Substitutions in an antibody Fv against a glutaredoxin domain-containing protein

Target, a glutaredoxin domain-containing protein from Candidatus Comchoanobacteraceae: MSVKIVLYSKSHCPYCVYAANLLNDLNLSFEEVKLKNDYEAIQALVERTGMRTLPQIFINDQLIGGYDDLKGLHDSGELSKMVS

Starting Fv, numbered sequentially along each chain: VH: DVQLQESGPSLVKPSQTLSLTCSVTGDSVTSKLRSWIRKFPGNRLEYMGFVNSEGRTGYNPSLKSRISITRDTSKNQYYLDLNSVTTEDTATYYCANGNFDYWGQGTLVTVSA VL: DIVLTQSPATLSVTPGNSVSLSCRASQSIEEYLHWYQQKSHESPRLLIKYANRLASGIPSRFSGSGSGTDFTLSINSVETEDFGMYFCQQDYDDVLTFGGGTKLEIK

Predicted starting complex, target first:
């Protein structure tokens, strides 16, 4: 059973790079959606999530949060359970 | 065709809870992120917080757990509760969409003994 | 919190002349800067979004420019209906903040 991971990101976003690197280091496949200068898409994401900052990470269509949230789930071992 | 209209008391005593209602017409309250903003005497605007389509909230840290924003989808309304008010909470209170393209007309709330 | 500093606090102008209003951010907010007009006894009205995008229904005499920390609202050939307060606002992060405002008044 495959897990669906989506990373919303933009250019010149260090935490977006950190999130992508963490997922890659864990050999987790993900779709990256880059929102550079697509302010209507960014606003639509904000309306959906209530978050204004990037990255925004979804696992199986559920918002995890940003890099710190992903990192926290990883460090606690919870991420490995969510993706297995 | 979308309208936002604030309602509630114009006078609240210190230490009480300030409670306001925003009535939404021409749109579903859940279709957009809905927010509260206030304007103090002297023209300073302060973002207070939001509730989104799924009921997720976010609050300005300056309000330190005194604030609650809720909604009632059956009445097509969302609400502001601000606890333990002081005279420094005297302001005109606005409801608005999350991108601030539409604002209510505002309601002045005075906090006075 | 990101502080937005607007200058001047008051700007007196004769109708027909052009003006520029300044908003400076305490850190880079990229293009996440928006401008509002508020006339007496009215609610704020969105003028410019994302530094330079004119909002729907706003006359083309309004324009915005800048990015990063320095932003400008320009009004070409001020009309009598333009007098009032002008605010900038950022939504770069989750703690949205407003500038202190510039009052545009008749000279």
């Amino acid at each position: 059973m495959s897990v669906k991971i989506v990373l919303y990101s933009k250019s010149h976003c260090p935490y977006c790079v950190y999130a992508a690197n963490l997922l890659n280091d864990l050999n987790l496949s993900f779709e990256e959606v880059k929102l550079k200068n697509d302010y209507e898409a960014i606003q639509a994401l904000v309306e959906r999530t209530g978050m204004r900052t990037l990255p925004q990470i979804f696992i199986n269509d559920q918002l995890i949060g940003g890099y710190d949230d992903l990192k926290g789930l990883h460090d606690s071992g919870e991420l490995s359970k969510m993706v297995s | 065709d979308v309208q936002l209209q604030e309602s509630g008391p114009s006078l609240v005593k210190p230490s009480q809870t300030l409670s306001l209602t925003c009535s939404v017409t021409g749109d579903s309250v859940t279709s957009k992120l809905r927010s509260w903003i206030r304007k103090f005497p002297g023209n300073r605007l302060e973002y207070m917080g939001f509730v989104n389509s799924e009921g997720r909230t976010g609050y300005n840290p300056s309000l330190k757990s005194r604030i609650s924003i809720t909604r009632d989808t059956s009445k097509n309304q969302y609400y502001l509760d601000l606890n333990s008010v002081t005279t420094e909470d005297t302001a005109t209170y606005y409801c608005a969409n999350g991108n601030f393209d539409y604002w209510g007309q505002g309601t002045l709330v005075t906090v006075s003994a | 919190d990101i502080v937005l500093t607007q200058s001047p606090a008051t700007l007196s102008v004769t109708p027909g002349n052009s003006v520029s209003l300044s908003c400076r951010a305490s850190q880079s907010i990229e293009e996440y800067l928006h401008w509002y007009q508020q006339k007496s006894h009215e609610s704020p009205r969105l003028l410019i979004k994302y530094a330079n995008r004119l909002a729907s229904g706003i006359p083309s005499r309004f324009s915005g420019s800048g990015s990063g920390t320095d932003f400008t609202l320009s009004i070409n050939s001020v009309e009598t209906e333009d007098f009032g307060m002008y605010f900038c606002q950022q939504d770069y992060d989750d703690v949205l903040t407003f500038g202190g405002g510039t009052k545009l008044e008749i000279k």

All structures and outcomes here were computed, with predicted interfaces standing in for measurements.

Design 1. Lysine went in place of light-chain Tyr50, which lay against target Tyr39, and asparagine in place of light-chain Asp94, which hydrogen-bonded to the target Arg52 backbone. Predicted affinity fell sharply. The complex could not be modelled reliably, and neither substitution could be singled out.

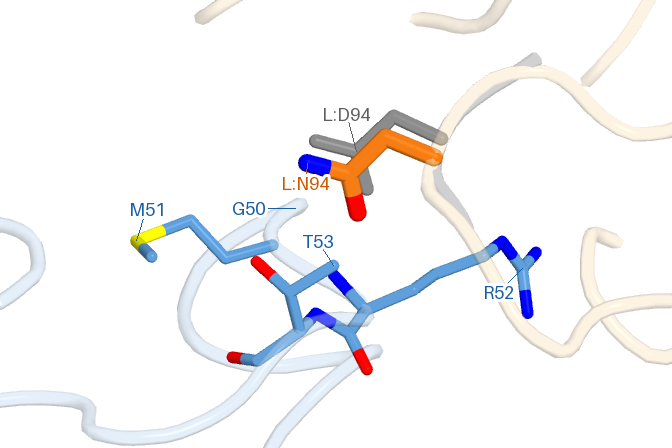
Asparagine in place of light-chain Asp94, overlaid on the earlier pose near target Arg52, with the old side chain gray, the new orange and target residues blue. Throughout, dashed lines are the polar contacts of just the one model drawn; the text goes by what most predictions agree on, which may be fewer bonds.

Design 2. Tryptophan went in place of light-chain Tyr32, another neighbor of target Tyr39. The modelled association was disfavored relative to the running best. The pose was uncertain, though the larger ring may have fitted poorly.

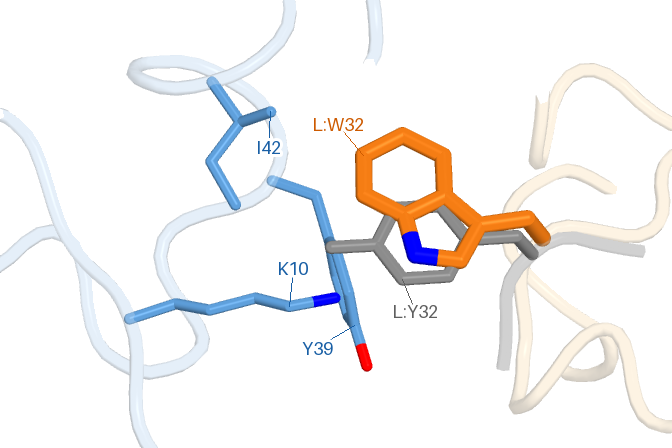
Tryptophan in place of light-chain Tyr32, with target Lys10, Tyr39 and Ile42.

Design 3. Tyrosine went in place of heavy-chain Arg56, which hydrogen-bonded to the target Thr49 backbone. The binder was predicted to grip more loosely than the running best. No dependable placement emerged to explain why.

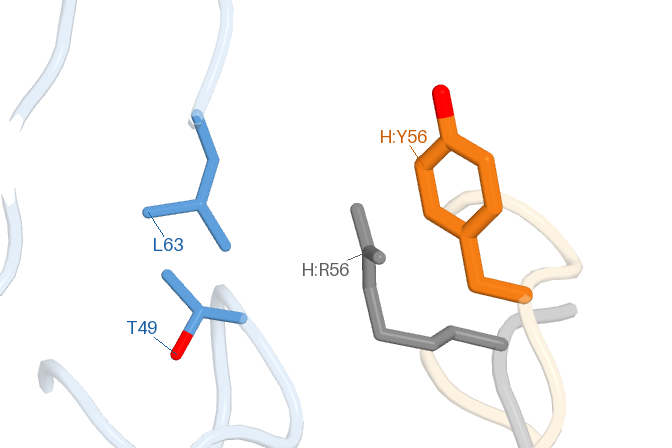
Tyrosine in place of heavy-chain Arg56, with target Thr49 and Leu63.

Design 4. Phenylalanine went in place of light-chain Arg53, which rested on target Tyr39, and lysine in place of light-chain Asp91, which formed a salt bridge with target Arg52. Predicted affinity was far lower, and the binding mode was unresolved. Putting a positive charge beside Arg52 was a plausible cause, though it was not tested alone.

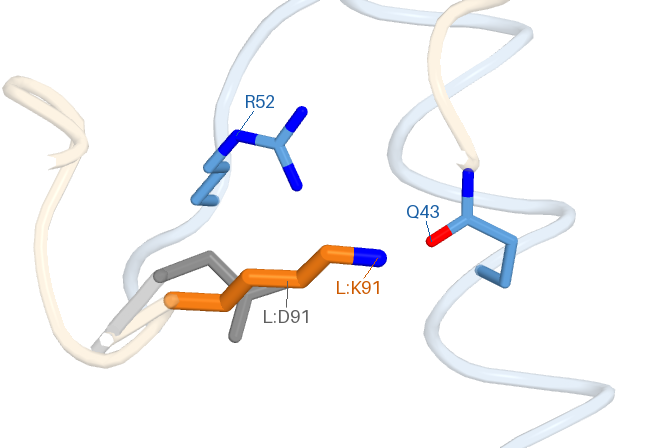
Lysine in place of light-chain Asp91, overlaid on the earlier pose near target Gln43 and Arg52.

Design 5. Tyrosine went in place of light-chain Leu96, which lay against target Arg52. This lowered predicted affinity. No trustworthy pose resulted, so crowding of the arginine by the ring remained a guess.

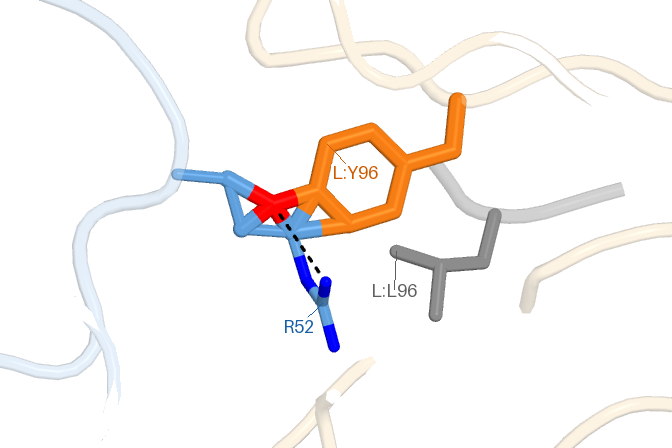
Tyrosine in place of light-chain Leu96, with target Arg52.

Design 6. Tryptophan went in place of heavy-chain Phe50, which covered target Gly50, and leucine in place of light-chain Tyr32, beside target Tyr39. Affinity was expected to decrease, and the geometry was uncertain. Together with design 2, this hinted that tyrosine suited light-chain position 32, although here the tryptophan could have been responsible.

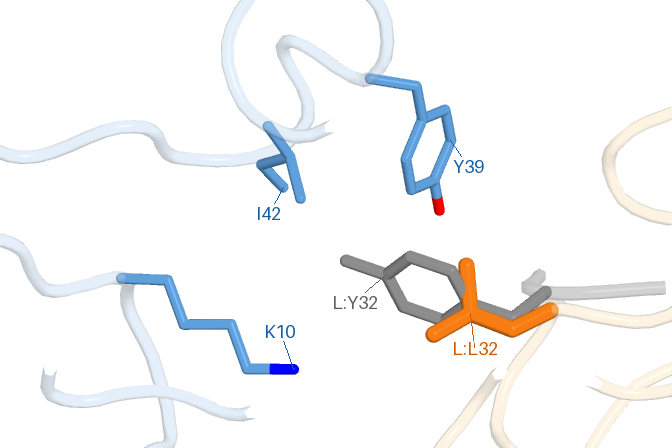
Leucine in place of light-chain Tyr32, with target Lys10, Tyr39 and Ile42.

Design 7. Histidine went in place of heavy-chain Gly98, whose backbone hydrogen-bonded to target Arg52. The computed association was less favorable than that of the running best, still the starting Fv. The pose was unreliable, but this CDR-H3 position may have had little room for a side chain.

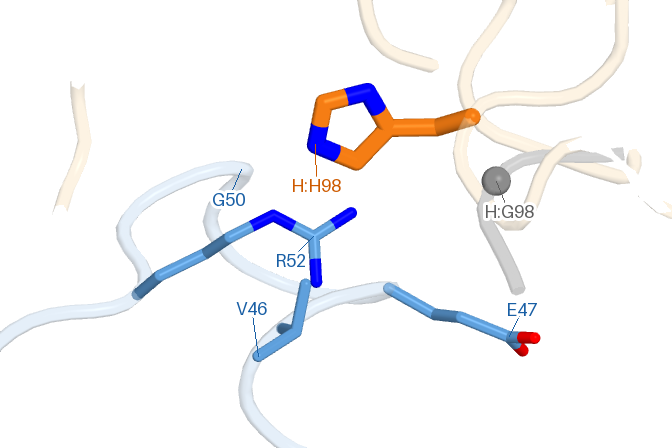
Histidine in place of heavy-chain Gly98, with target Val46, Glu47, Gly50 and Arg52.

Design 8. Arginine went in place of heavy-chain Lys32 and threonine in place of heavy-chain Ser53. Both old residues only grazed Glu47, on a target helix. The binder was predicted to grip more tightly, and both substitutions were carried forward. Arg32 formed a salt bridge with Glu47, while Thr53 nestled against it and hydrogen-bonded to its backbone, as heavy-chain Asn52 now also did. Arginine's longer reach and threonine's extra methyl group probably helped, though their shares were unknown.

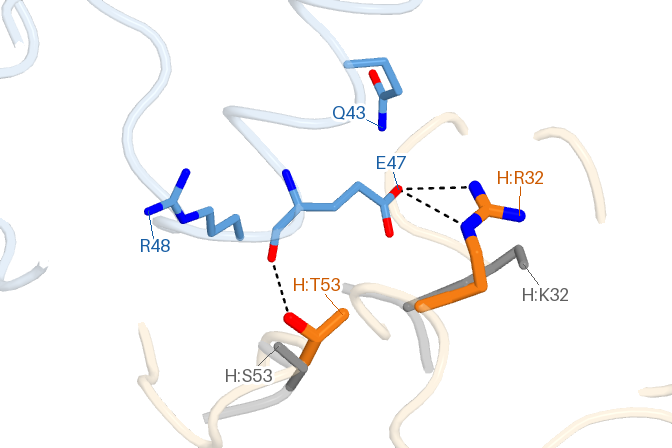
Arginine in place of heavy-chain Lys32 and threonine in place of heavy-chain Ser53, with target Gln43, Glu47 and Arg48.

Design 9. Serine went in place of heavy-chain Asn52, which hydrogen-bonded to the backbones of target Glu47 and Arg48. Predicted affinity was higher, making this the running best. Ser52 kept the Arg48 bond and met target Thr49. Heavy-chain Thr53 gained a backbone-to-backbone bond with Glu47, and heavy-chain Glu54 a salt bridge with Arg48. The smaller residue apparently let CDR-H2 settle closer, outweighing some lost packing by heavy-chain Arg32 and Leu33 and the loss of the heavy-chain Gly98 hydrogen bond.

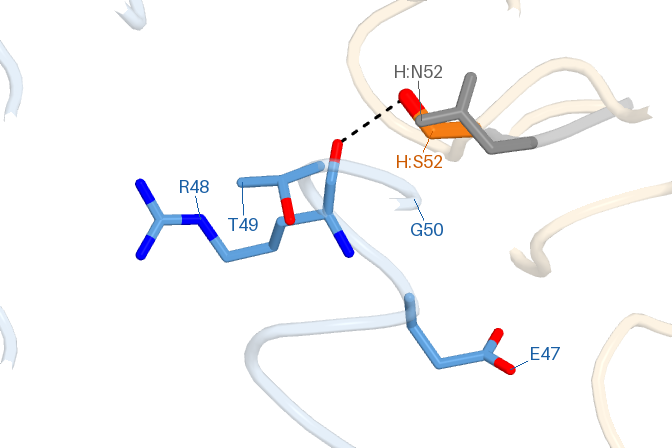
Serine in place of heavy-chain Asn52, with target Glu47, Arg48 and Thr49.

Design 10. Glutamate went in place of heavy-chain Leu33, which touched target Glu47 and bonded to it through the backbone, and threonine in place of light-chain Asp94, partner of the target Arg52 backbone. This greatly lowered predicted affinity and left the pose in doubt. Repulsion between the two glutamates may have contributed, as may the loss of the aspartate.

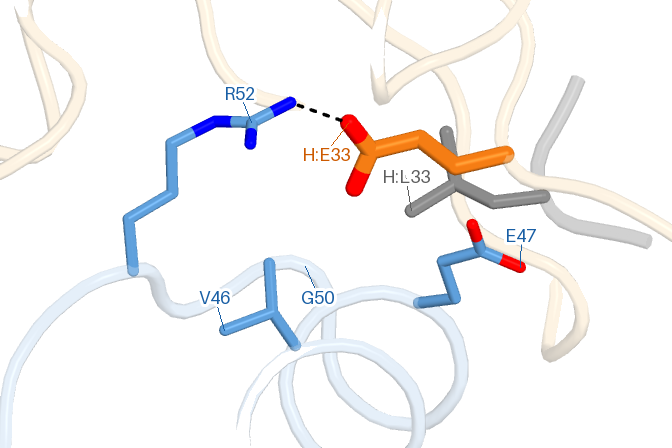
Glutamate in place of heavy-chain Leu33, with target Val46, Glu47, Gly50 and Arg52.

Design 11. Arginine went in place of light-chain Tyr50, next to target Tyr39, and tyrosine in place of light-chain Asp94, bonded to the target Arg52 backbone. Affinity was expected to drop. Arg50 still met Tyr39, but Tyr94 only brushed Arg52. Light-chain Glu31 and Arg53 lost their Tyr39 contacts, and light-chain Asp91 its packing against Arg52, suggesting that the pair had loosened the light chain more widely.

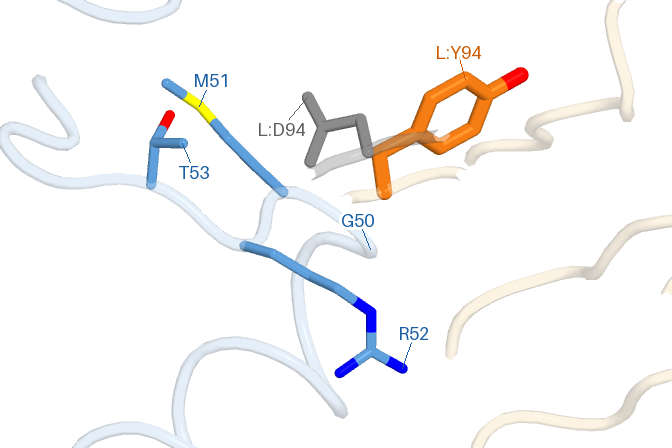
Tyrosine in place of light-chain Asp94, with target Met51, Arg52 and Thr53.

Design 12. Tyrosine went in place of heavy-chain Arg56, which by now lay against target Thr49 and Leu63, and threonine in place of light-chain Asp93, which scarcely reached target Arg52. The modelled association was favored over the running best, and both were kept. Tyr56 retained the packing and added a hydrogen bond to the backbone of Leu63, on a target strand, while Thr93 stayed peripheral. The same tyrosine had fared worse in design 3, so it may have needed the remodelled CDR-H2, though a contribution from Thr93 could not be excluded.

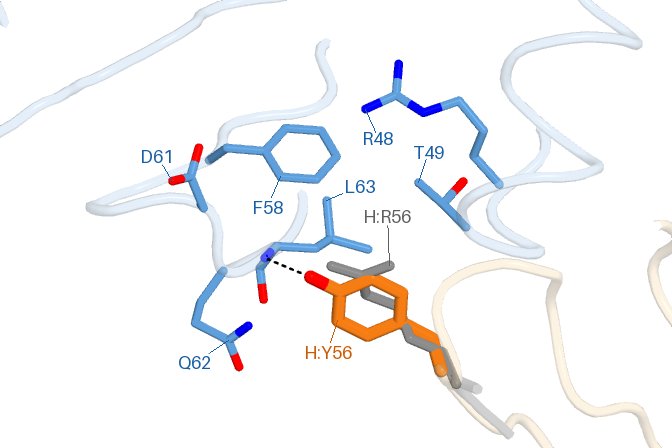
Tyrosine in place of heavy-chain Arg56, with target Thr49, Phe58 and Leu63.

Design 13. Histidine went in place of heavy-chain Glu54, which held target Arg48 by a salt bridge and a backbone bond, and leucine in place of heavy-chain Gly98, now only skimming target Arg52. The predicted grip was much looser. His54 touched Arg48 but lost both bonds. Leu98 reached target Val46 and Glu47, which either failed to compensate or was itself disruptive.

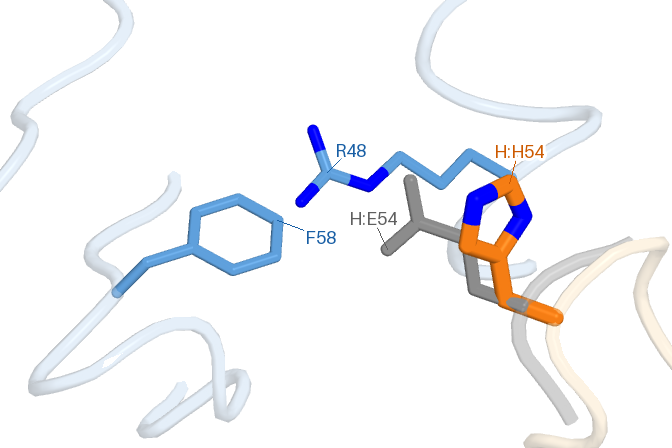
Histidine in place of heavy-chain Glu54, with target Arg48 and Phe58.

Design 14. Glutamate went in place of heavy-chain Ser52, which bonded to the target Arg48 backbone and touched Thr49, and phenylalanine in place of heavy-chain Gly98, at the fringe of target Arg52. Predicted affinity was far below the running best. No credible pose was found, but both substitutions added bulk where small residues had fared best.

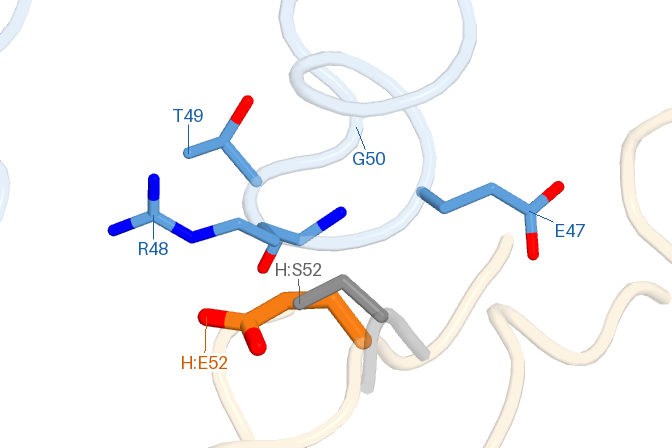
Glutamate in place of heavy-chain Ser52, overlaid on the earlier pose near target Glu47, Arg48 and Thr49.

Design 15. Lysine went in place of heavy-chain Leu33, against target Glu47, and histidine in place of heavy-chain Tyr56, against target Thr49 and Leu63. This cut predicted affinity steeply. Lys33 added contacts with target Val46 and Gly50, and light-chain Asp94 bonded to target Thr53, while His56 lost the Leu63 hydrogen bond. The contacts alone did not explain so large a fall, though burying lysine's charge may have been costly.

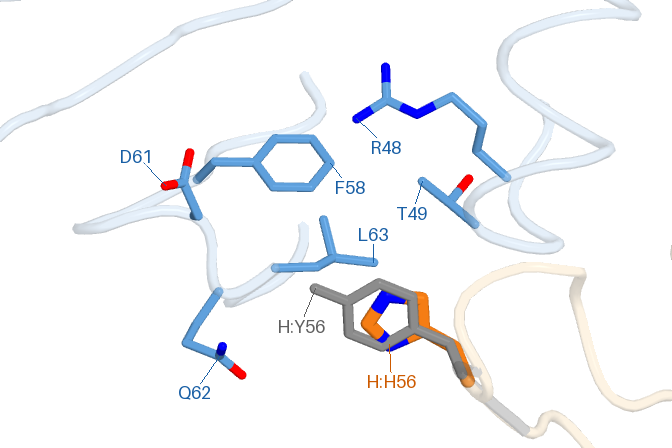
Histidine in place of heavy-chain Tyr56, with target Thr49, Phe58 and Leu63.

Design 16. Lysine went in place of heavy-chain Arg32, the salt-bridge partner of target Glu47, and arginine in place of heavy-chain Tyr56, bonded to the target Leu63 backbone. With these starting residues restored, affinity was expected to decrease. Both interactions disappeared, as did the backbone bond between heavy-chain Glu54 and target Arg48. This supported Arg32 and Tyr56 as a pair without separating their effects.

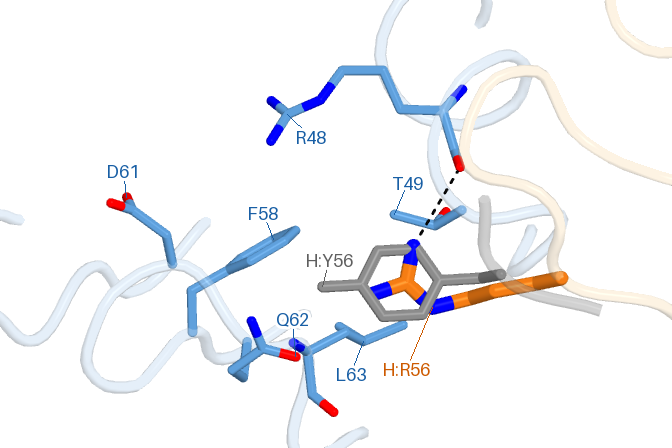
Arginine in place of heavy-chain Tyr56, with target Arg48, Thr49 and Leu63.

The best overall was design 12, which carried heavy-chain Arg32, Ser52, Thr53 and Tyr56 and light-chain Thr93. Its interface was modelled confidently, and it was predicted to bind far better than the starting Fv.

Final sequence: VH: DVQLQESGPSLVKPSQTLSLTCSVTGDSVTSRLRSWIRKFPGNRLEYMGFVSTEGYTGYNPSLKSRISITRDTSKNQYYLDLNSVTTEDTATYYCANGNFDYWGQGTLVTVSA VL: DIVLTQSPATLSVTPGNSVSLSCRASQSIEEYLHWYQQKSHESPRLLIKYANRLASGIPSRFSGSGSGTDFTLSINSVETEDFGMYFCQQDYTDVLTFGGGTKLEIK

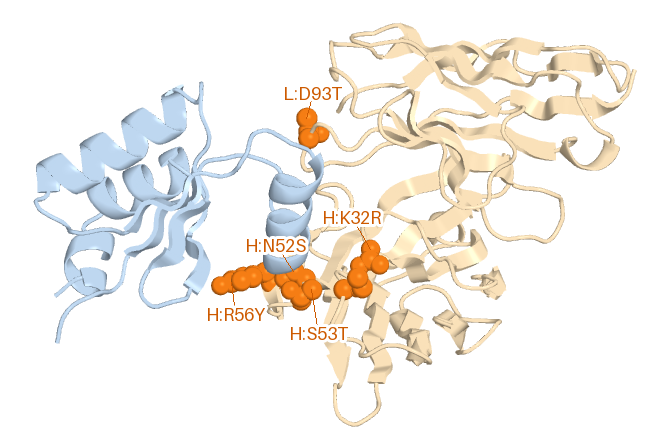
The whole final complex, with the target pale blue, the binder pale orange and side chains that differ from the start as orange spheres.

The predictions favored a heavy chain that engaged both the charges and the backbone of target Glu47 to Thr49. That meant arginine at position 32 for Glu47, uncharged leucine at 33, a small serine at 52, threonine at 53 and glutamate at 54 for Arg48. In that setting, tyrosine at 56 could reach the target Leu63 backbone, while phenylalanine at 50 covered target Gly50.

On the light chain, the predictions favored keeping Glu31, Tyr32, Tyr50 and Arg53 around target Tyr39, and the acidic Asp91 and Asp94 with aliphatic Leu96 around target Arg52. They argued against bulk at heavy-chain 52 or 98, charge at heavy-chain 33, and giving up the acids facing the target's arginines, although much of that evidence came from paired substitutions or uncertain poses.